The starting design was a 121-residue nanobody that sat against a largely helical face of the bacterial anti-sigma F factor antagonist, using all three CDRs and part of its framework. All structures here were computed, and each change in binding reflects how a predictive model rated that variant's interface, not a measurement.

Target sequence: MQIHYETIGNTLVVKLKGELDHHVAERIRVELDEVISNKRSKNLIFDLKDMNFMDSSGIGVIIGRYKSIQKLGGKVAVVQTSNKVDKIFSLAGLYRIISKYETSEDALKCI

Starting nanobody: QVQLVESGGGMVQPGGSLRLSCAASGFTGKYISNSWVRRAPGKGPEWVSTIWVVEDVTSYADSVKGRFTISRDNAKNTLYLQMNSLKPEDTALYYCARLDEGDGPSITLHWGQGTQVTVSS

Structure prediction before any mutation:
């Protein structure tokens, strides 16, 4: 599981590579919270192009960051979801609280 | 063996309140989300509200925002919907839905049988 960060204005772009499951969820949660705080980011974009697998723990990481960002008046988006991850997110109802875009560039224009 | 049982429906006048419950039993996995969905007479299903595994995260349909509150008692494994300022348009069969991982990697959507809410003068 690898994470890459890019700050664009007040938006943090987070690229998640690999599998986000119960084995790594706590470590990833702590790391994301530290980076968001240190960068003072208002908005968050998850780039999921290279996300191979996500379970309920992984969904919890996404929702928890939504909660943190919402408290700051910011928005959370996801981009480049695979068909498998997209189906999980749709079934879980995530698109009712976070937005999906094709690319980070598209998301940055709207949030 | 898994079961969702809704209760708390009934007849109420406009402006009244009801609290719906959905008791879950037999589930051994972790839930991902719990939702209320309603079906009015002659209409298809309409999403009402969802609460996610992170207990403070909720969302509501615009038609019920400010009037309905979804909540969950994890110790009782029970989902609630507090419905205030009820309108005739809220008349429907209310279903509980649970998205759950179960014991394996499969994600499964489960439904209850529904509880009737009727709002009329």
């Amino acid at each position: 599981m690898q994470i890459h960060y890019e700050t664009i204005g007040n938006t943090l772009v987070v690229k998640l590579k690999g599998e986000l499951d119960h084995h790594v969820a706590e470590r990833i949660r702590v790391e994301l919270d530290e980076v968001i705080s240190n960068k003072r980011s208002k908005n968050l974009i998850f780039d999921l192009k290279d996300m191979n697998f996500m379970d309920s723990s992984g969904i919890g990481v996404i929702i928890g960051r939504y909660k943190s960002i919402q408290k700051l008046g910011g928005k959370v988006a996801v981009v480049q979801t695979s068909n498998k991850v997209d189906k999980i997110f749709s079934l879980a109802g995530l698109y009712r609280i976070i937005s999906k875009y094709e690319t980070s560039e598209d998301a940055l224009k709207c949030i | 063996q898994v079961q969702l049982v809704e209760s708390g429906g009934g007849m109420v006048q406009p402006g009244g309140s009801l609290r719906l419950s959905c008791a879950a039993s037999g589930f051994t996995g972790k839930y991902i989300s719990n939702s209320w969905v309603r079906r009015a007479p002659g209409k298809g299903p309409e999403w009402v509200s969802t609460i996610w595994v992170v207990e403070d995260v909720t969302s509501y349909a615009d038609s019920v925002k400010g009037r309905f509150t979804i909540s969950r008692d994890n110790a009782k494994n029970t989902l609630y919907l507090q419905m205030n300022s009820l309108k005739p348009e809220d008349t429907a069969l209310y279903y509980c839905a649970r998205l759950d991982e179960g014991d394996g990697p499969s994600i499964t959507l489960h439904w209850g049988q529904g509880t009737q809410v009727t709002v009329s003068s």

Numbering runs sequentially along each chain, not by an antibody scheme. In CDR2, Trp52 lay against target Ile63, Gly93, Leu94 and Ile97 and hydrogen-bonded to the backbone of Ala92. Binder Val54 and Val57 also met target Ile63, while binder Asp56 formed a salt bridge with target Lys67. Ile32 in CDR1 touched target Ser56 and Ile59, and framework Trp47 rested on target Arg96. From CDR3, Leu99 and Ile107 covered target Ile88, Leu91 and Ala92, and Glu101 hydrogen-bonded to target Ser56. Each trial was compared with its parent, the best design up to that point.

Trial 1, Leu99→Phe in CDR3, left predicted binding essentially unchanged. The ring kept leucine's contacts with target Leu91 and Ala92 and reached Ile88, while binder Ser33 gained a hydrogen bond to the target's Ala92 backbone. The patch seemed to accept either hydrophobic side chain, and leucine stayed.

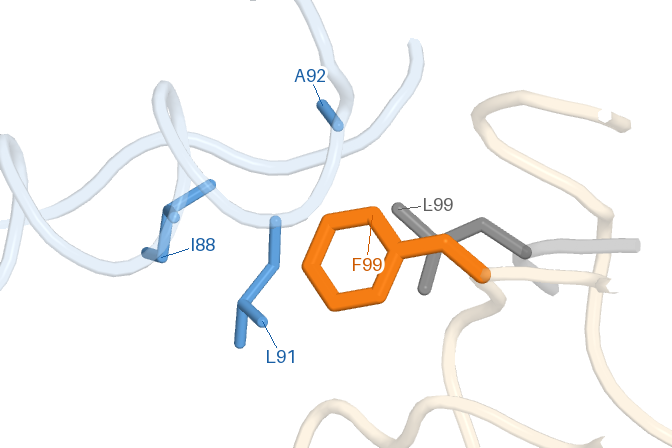
Leu99→Phe beside target Ile88, Leu91 and Ala92, with the old side chain gray, the new one orange and target residues blue. In every panel, a dashed line is a polar contact in that particular model; only those that persist from model to model count as bonds in the text.

In trial 2, Glu101→His in CDR3 was computed to be unfavorable. Histidine removed a negative charge near target Asp55 and lay against both Asp55 and Ser56, but the hydrogen bonds to Ser56 disappeared. Those bonds apparently outweighed the repulsion between the acids.

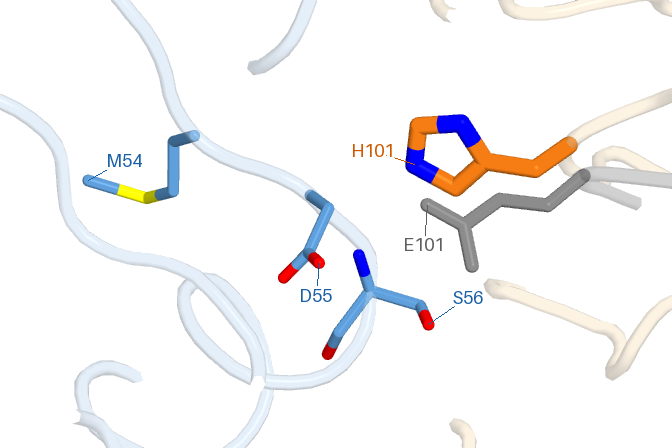
Glu101→His with target Met54, Asp55 and Ser56.

Trial 3 made Val57→Ile in CDR2, which was predicted to impair binding. Valine had fitted against target Ile63, Tyr66 and Lys67, whereas the variant could not be placed reliably. The extra carbon may have crowded a snug site.

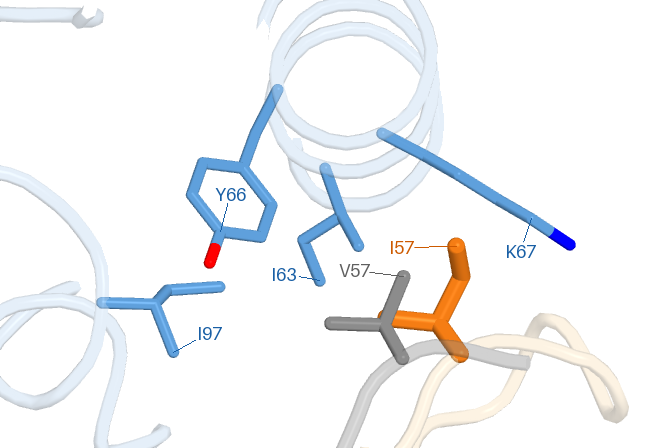
Val57→Ile with target Ile63, Tyr66, Lys67 and Ile97.

Ser59→Gly in CDR2, trial 4, was predicted to improve binding. Serine had only grazed target Arg96 and Ile97, and glycine kept a faint touch on Ile97. No new contact explained the gain, though removing the side chain may have let the neighboring residues settle. This variant became the parent.

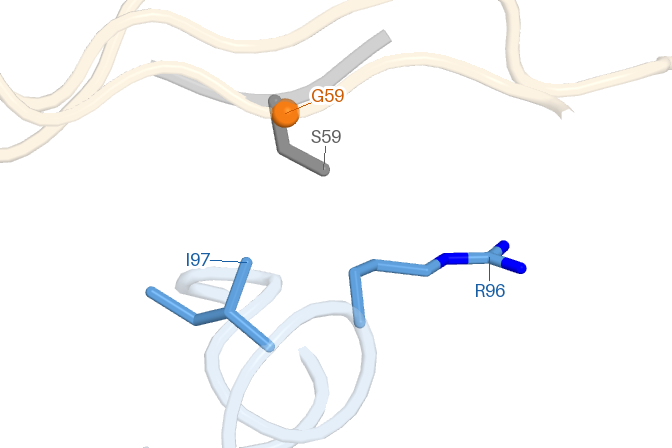
Ser59→Gly with target Arg96 and Ile97.

Trial 5, Trp52→Pro in CDR2, was computed to be strongly unfavorable. The parent's indole had spanned target Ile63, Gly93 and Ile97, with a hydrogen bond to the Ala92 backbone, and without it no dependable binding mode emerged. Proline offers neither a broad surface nor a donor, and it may also have distorted the backbone.

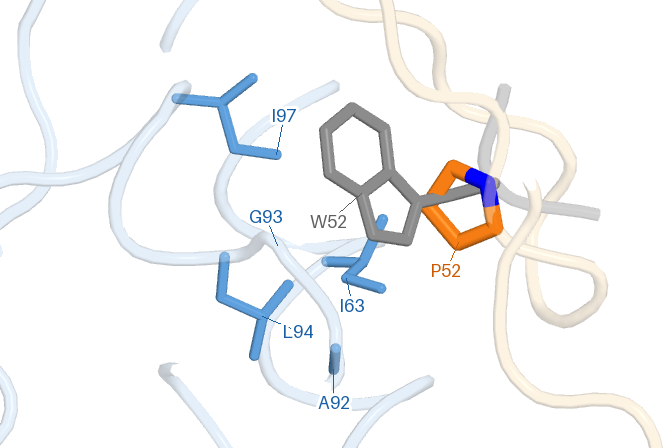
Trp52→Pro with target Ile63, Ala92, Gly93, Leu94 and Ile97.

Gly59→Met followed in trial 6 and was predicted to impair binding. Methionine made fuller contact than glycine, lying against target Arg96 and Ile97, to no benefit. Together with the serine result, this suggested that the position favored minimal bulk.

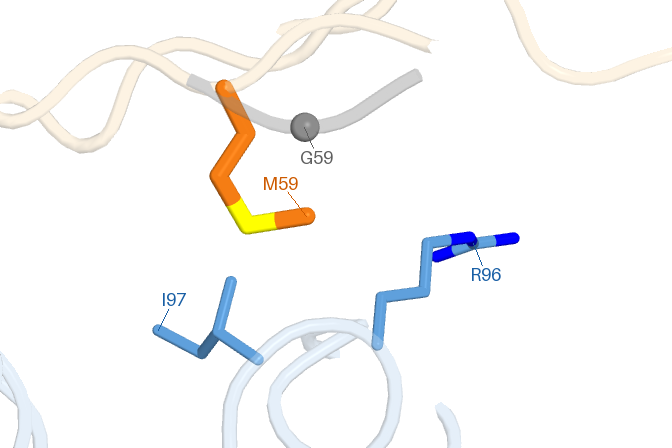
Gly59→Met with target Arg96 and Ile97.

In trial 7, Glu55→Leu in CDR2 was predicted to impair binding severely. Glutamate had rested on target Gly64, its backbone hydrogen-bonded to target Lys67, but the variant's placement was uncertain. Since leucine could in principle make the same backbone bond, the loss probably arose from the side chain's charge or shape.

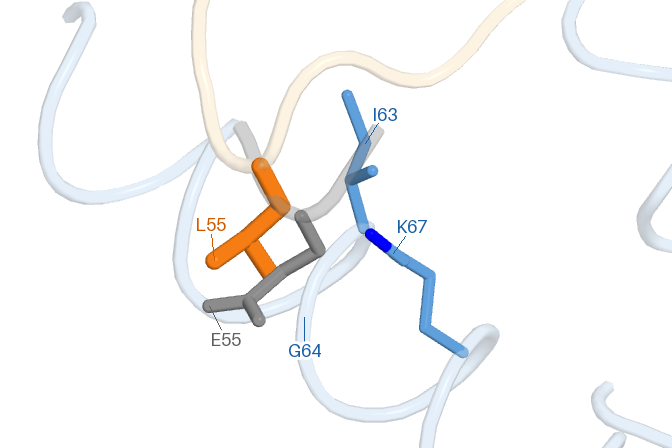
Glu55→Leu with target Ile63, Gly64 and Lys67.

Trial 8, Pro105→Gly in CDR3, was computed to be neutral. Neither residue held a consistent contact with the target, which fitted the lack of effect, and proline was retained.

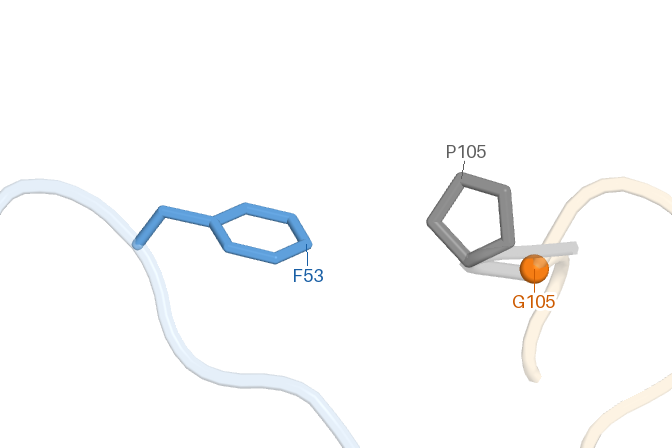
Pro105→Gly with target Phe53.

Val54→Leu in CDR2, trial 9, made little difference to predicted binding. The longer side chain traded target Gly60 for Ser56, while binder Glu55 picked up target Gly60 and Ile63. The contacts seemed rearranged without net gain, so the parent stood.

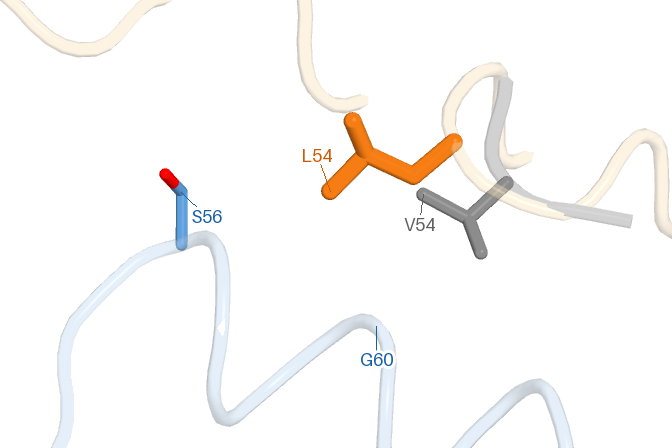
Val54→Leu with target Ser56 and Gly60.

Trial 10 combined Ile32→Phe in CDR1 with Glu55→Arg in CDR2, and the pair was computed to be unfavorable. Phenylalanine kept target Ser56 and Ile59 and added Asp55 and Ile88, but arginine gave up glutamate's hold on target Gly64 and Lys67. A positive charge near that lysine was a plausible cost, although the two mutations' effects could not be separated.

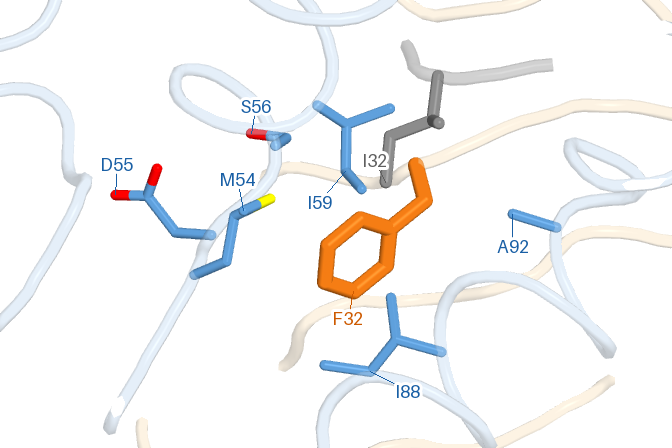
Ile32→Phe with target Asp55, Ser56, Ile59 and Ile88.

In trial 11, Thr58→Phe in CDR2 was predicted to impair binding. Neither side chain engaged the target steadily, so the contacts left the result unexplained.

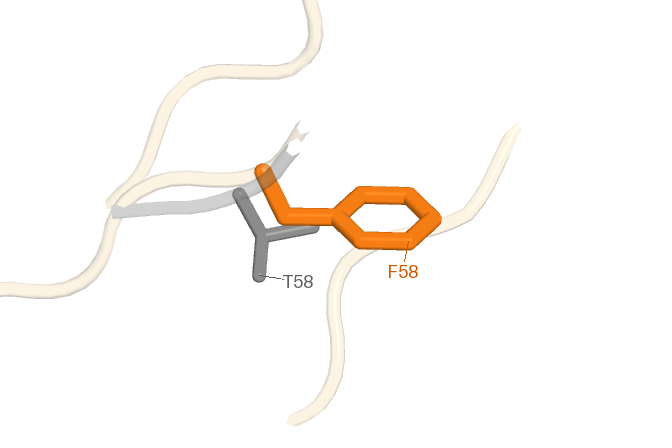
Thr58→Phe, with no target residue near enough to draw.

Ile32→Trp and Glu55→Tyr, made together in trial 12, were computed to be highly unfavorable. In the parent, isoleucine had met target Ser56 and Ile59, and glutamate had met target Gly64 and Lys67. The variant found no well-defined seat. Either large ring might have been hard to accommodate, or the missing glutamate might have mattered.

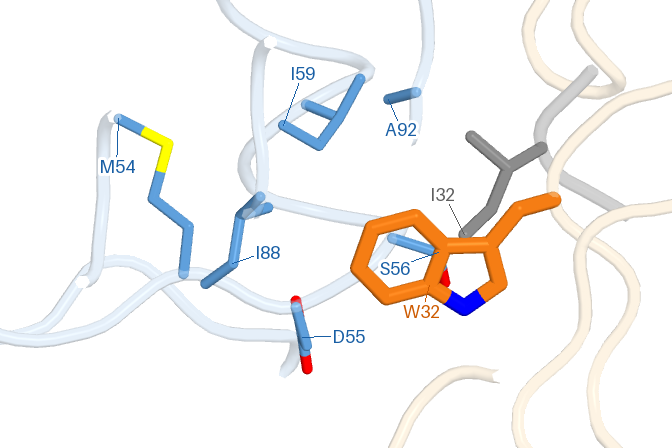
Ile32→Trp with target Asp55, Ser56, Ile59 and Ile88.

Trial 13 reversed a charge with Glu101→Lys and was predicted to impair binding. Although lysine could have complemented target Asp55, it merely brushed Ser56 and lost the hydrogen bond there. As with histidine, bonding to the serine appeared more valuable than relieving the like charges.

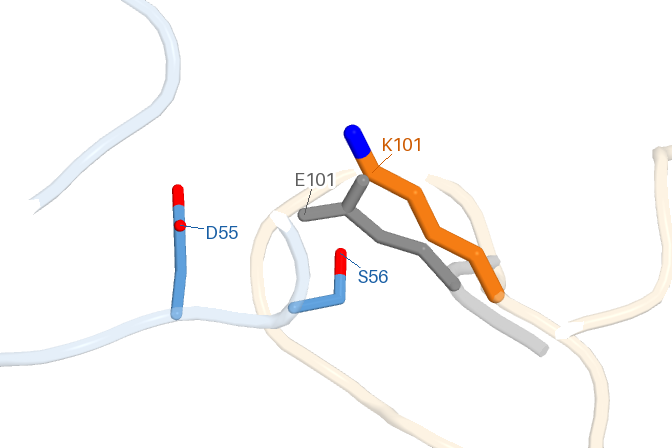
Glu101→Lys with target Asp55 and Ser56.

Val57→Phe, in trial 14, was computed to be unfavorable. The ring retained target Ile63, Tyr66 and Lys67 and extended to Ile97. Binder Val54 also gained target Ser56, and binder Glu55 gained target Gly60 and Ile63. With isoleucine disfavored too, the likely reading was that added bulk disturbed the fit of CDR2, even where it created contacts.

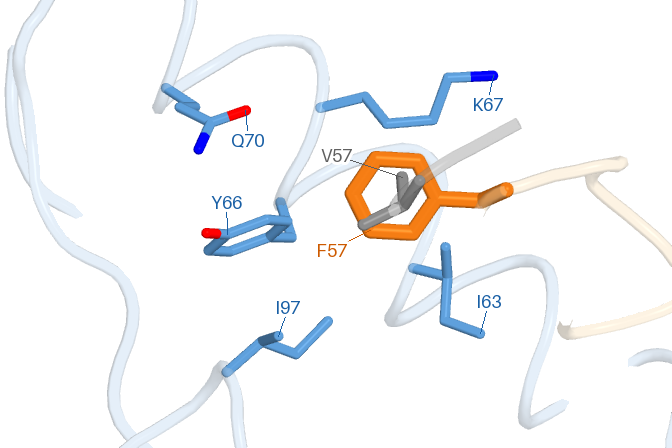
Val57→Phe with target Ile63, Tyr66, Lys67 and Ile97.

Trial 15, Ile107→Phe in CDR3, was predicted to improve binding greatly. Isoleucine had reached only target Ile88, whereas phenylalanine bridged Asp55, Ile59 and Ile88, probably filling a partly hydrophobic space. Elsewhere, binder Lys30 gained a hydrogen bond to target Ser56, binder Glu55 met target Ile63, and binder Pro105 met target Asp55, while binder Ile32 lost target Ile59. The mutation joined Gly59 in the new parent.

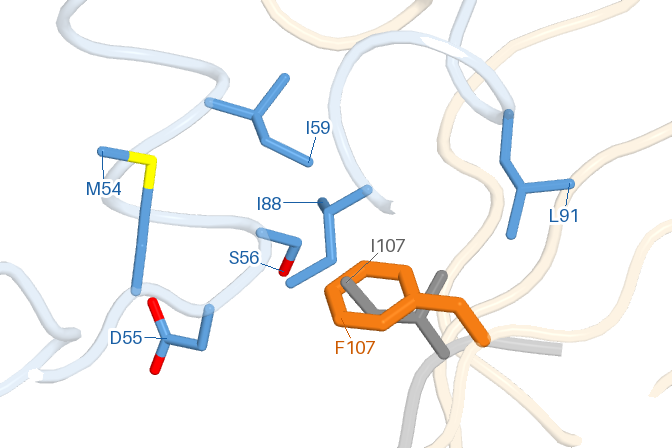
Ile107→Phe with target Asp55, Ile59, Ile88 and Leu91.

Trial 16 repeated Pro105→Gly on this parent, where it was computed to be unfavorable. Proline now lay against target Phe53 and Asp55, and glycine held neither. Binder Lys30 lost target Ser56 and binder Glu55 lost target Ile63, although binder Ile32 regained target Ile59 and binder Ser33 bonded to the target's Ala92 backbone. A previously neutral mutation had become costly, presumably because the rigid proline was now part of the interface.

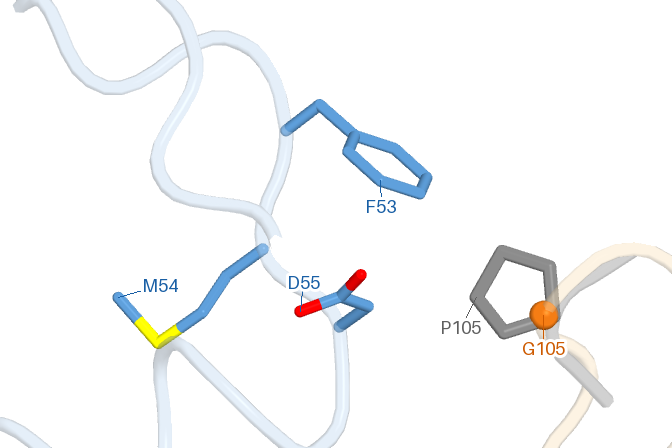
Pro105→Gly with target Phe53, Met54 and Asp55.

In trial 17, Ile32→Ser with Val57→Asp was predicted to impair binding sharply. The parent's isoleucine had touched target Ser56, and its valine target Ile63, Tyr66 and Lys67. With both made polar, the complex could not be modelled with confidence. Lost hydrophobic packing or a partly buried carboxylate could have been responsible, but neither mutation was tested alone.

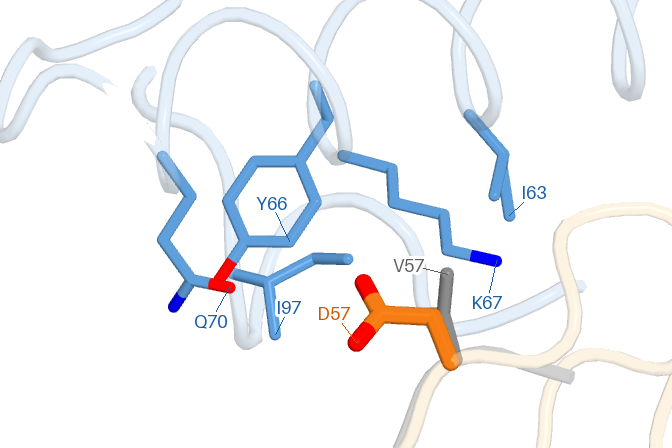
Val57→Asp, laid onto the earlier design's pose, with target Ile63, Tyr66, Lys67 and Ile97.

Trial 18 paired Tyr31→Asn and Ser33→Thr in CDR1 and was computed to be favorable. Binder position 31 had no lasting target contact before or after. Threonine settled against target Ala92, which serine had only skimmed, while binder Trp52 lost target Leu94 and binder Leu109 lost target Leu91. The added methyl group may have helped, but an indirect effect of the asparagine could not be excluded. Both mutations were carried forward.

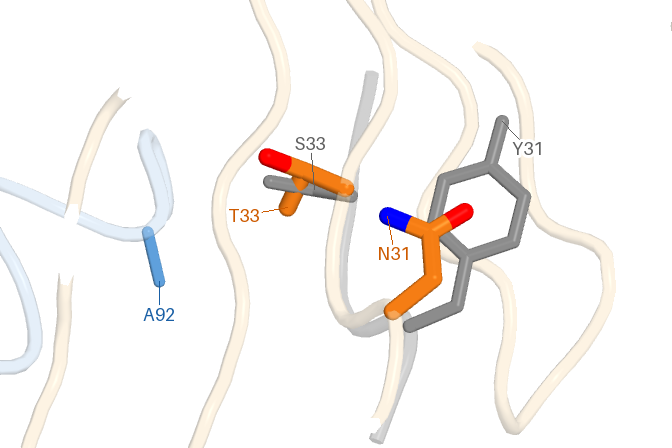
Ser33→Thr and Tyr31→Asn with target Ala92.

Trp52→Met, in trial 19, was predicted to impair binding by a wide margin. Methionine kept target Ile63 and Ile97 but lost Gly93, Arg96 and the hydrogen bond to the Ala92 backbone. Binder Glu55 switched its salt bridge from target Arg29 to Lys67 and left Gly60, and binder Val57 gained target Ile97. Hydrophobicity alone seemed a poor substitute for the indole's flat face and NH donor.

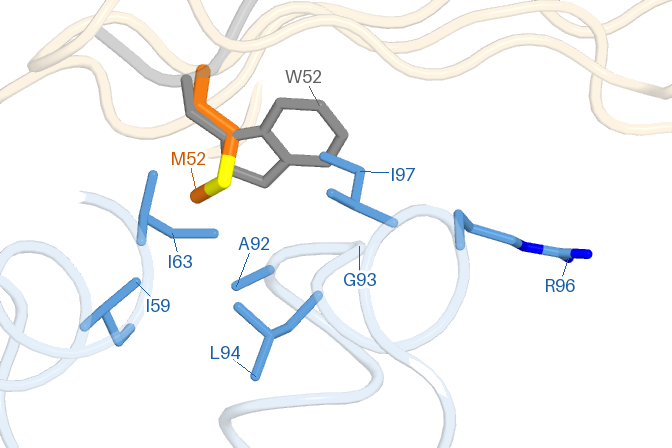
Trp52→Met with target Ile63, Ala92, Gly93, Arg96 and Ile97.

The best design overall came from trial 18 and carried Tyr31→Asn, Ser33→Thr, Ser59→Gly and Ile107→Phe. Its predicted binding was far better than that of the starting design, and its interface was modelled with confidence.

Final nanobody: QVQLVESGGGMVQPGGSLRLSCAASGFTGKNITNSWVRRAPGKGPEWVSTIWVVEDVTGYADSVKGRFTISRDNAKNTLYLQMNSLKPEDTALYYCARLDEGDGPSFTLHWGQGTQVTVSS

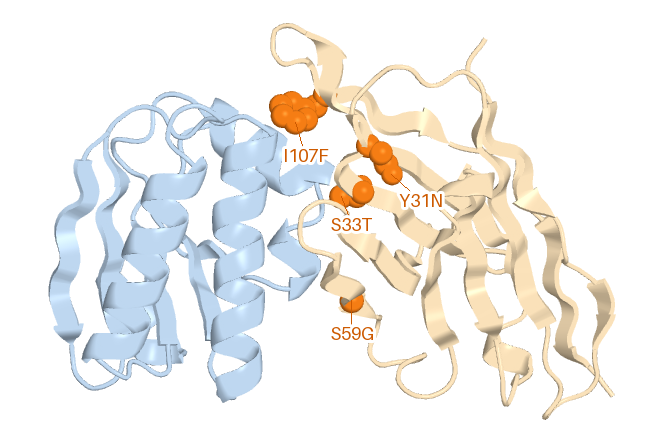
The final complex, with the target pale blue, the binder pale orange and side chains that differ from the start as orange spheres.

For this target, the predictions favored a binder with two aromatic anchors. Trp52 covered target Ile63, Gly93, Arg96 and Ile97 while bonding to the Ala92 backbone, and Phe107 spanned target Asp55, Ile59 and Ile88. Compact side chains suited the positions around them: binder Val57 against target Ile63, Tyr66 and Lys67, glycine at binder position 59 and, once Phe107 was present, binder Pro105 against target Phe53 and Asp55. Binder Thr33 on target Ala92 was favored in combination with binder Asn31.

Two binder glutamates were also preferred, with Glu101 hydrogen-bonding to target Ser56, and Glu55 lying along target Gly60, Ile63 and Gly64 and pairing with Arg29. Binder positions 54 and 99 tolerated somewhat larger hydrophobic residues without benefit. The predictions argued against replacing Trp52 or either glutamate, and against adding bulk at binder positions 57, 58 or 59, even when the larger side chain touched more of the target.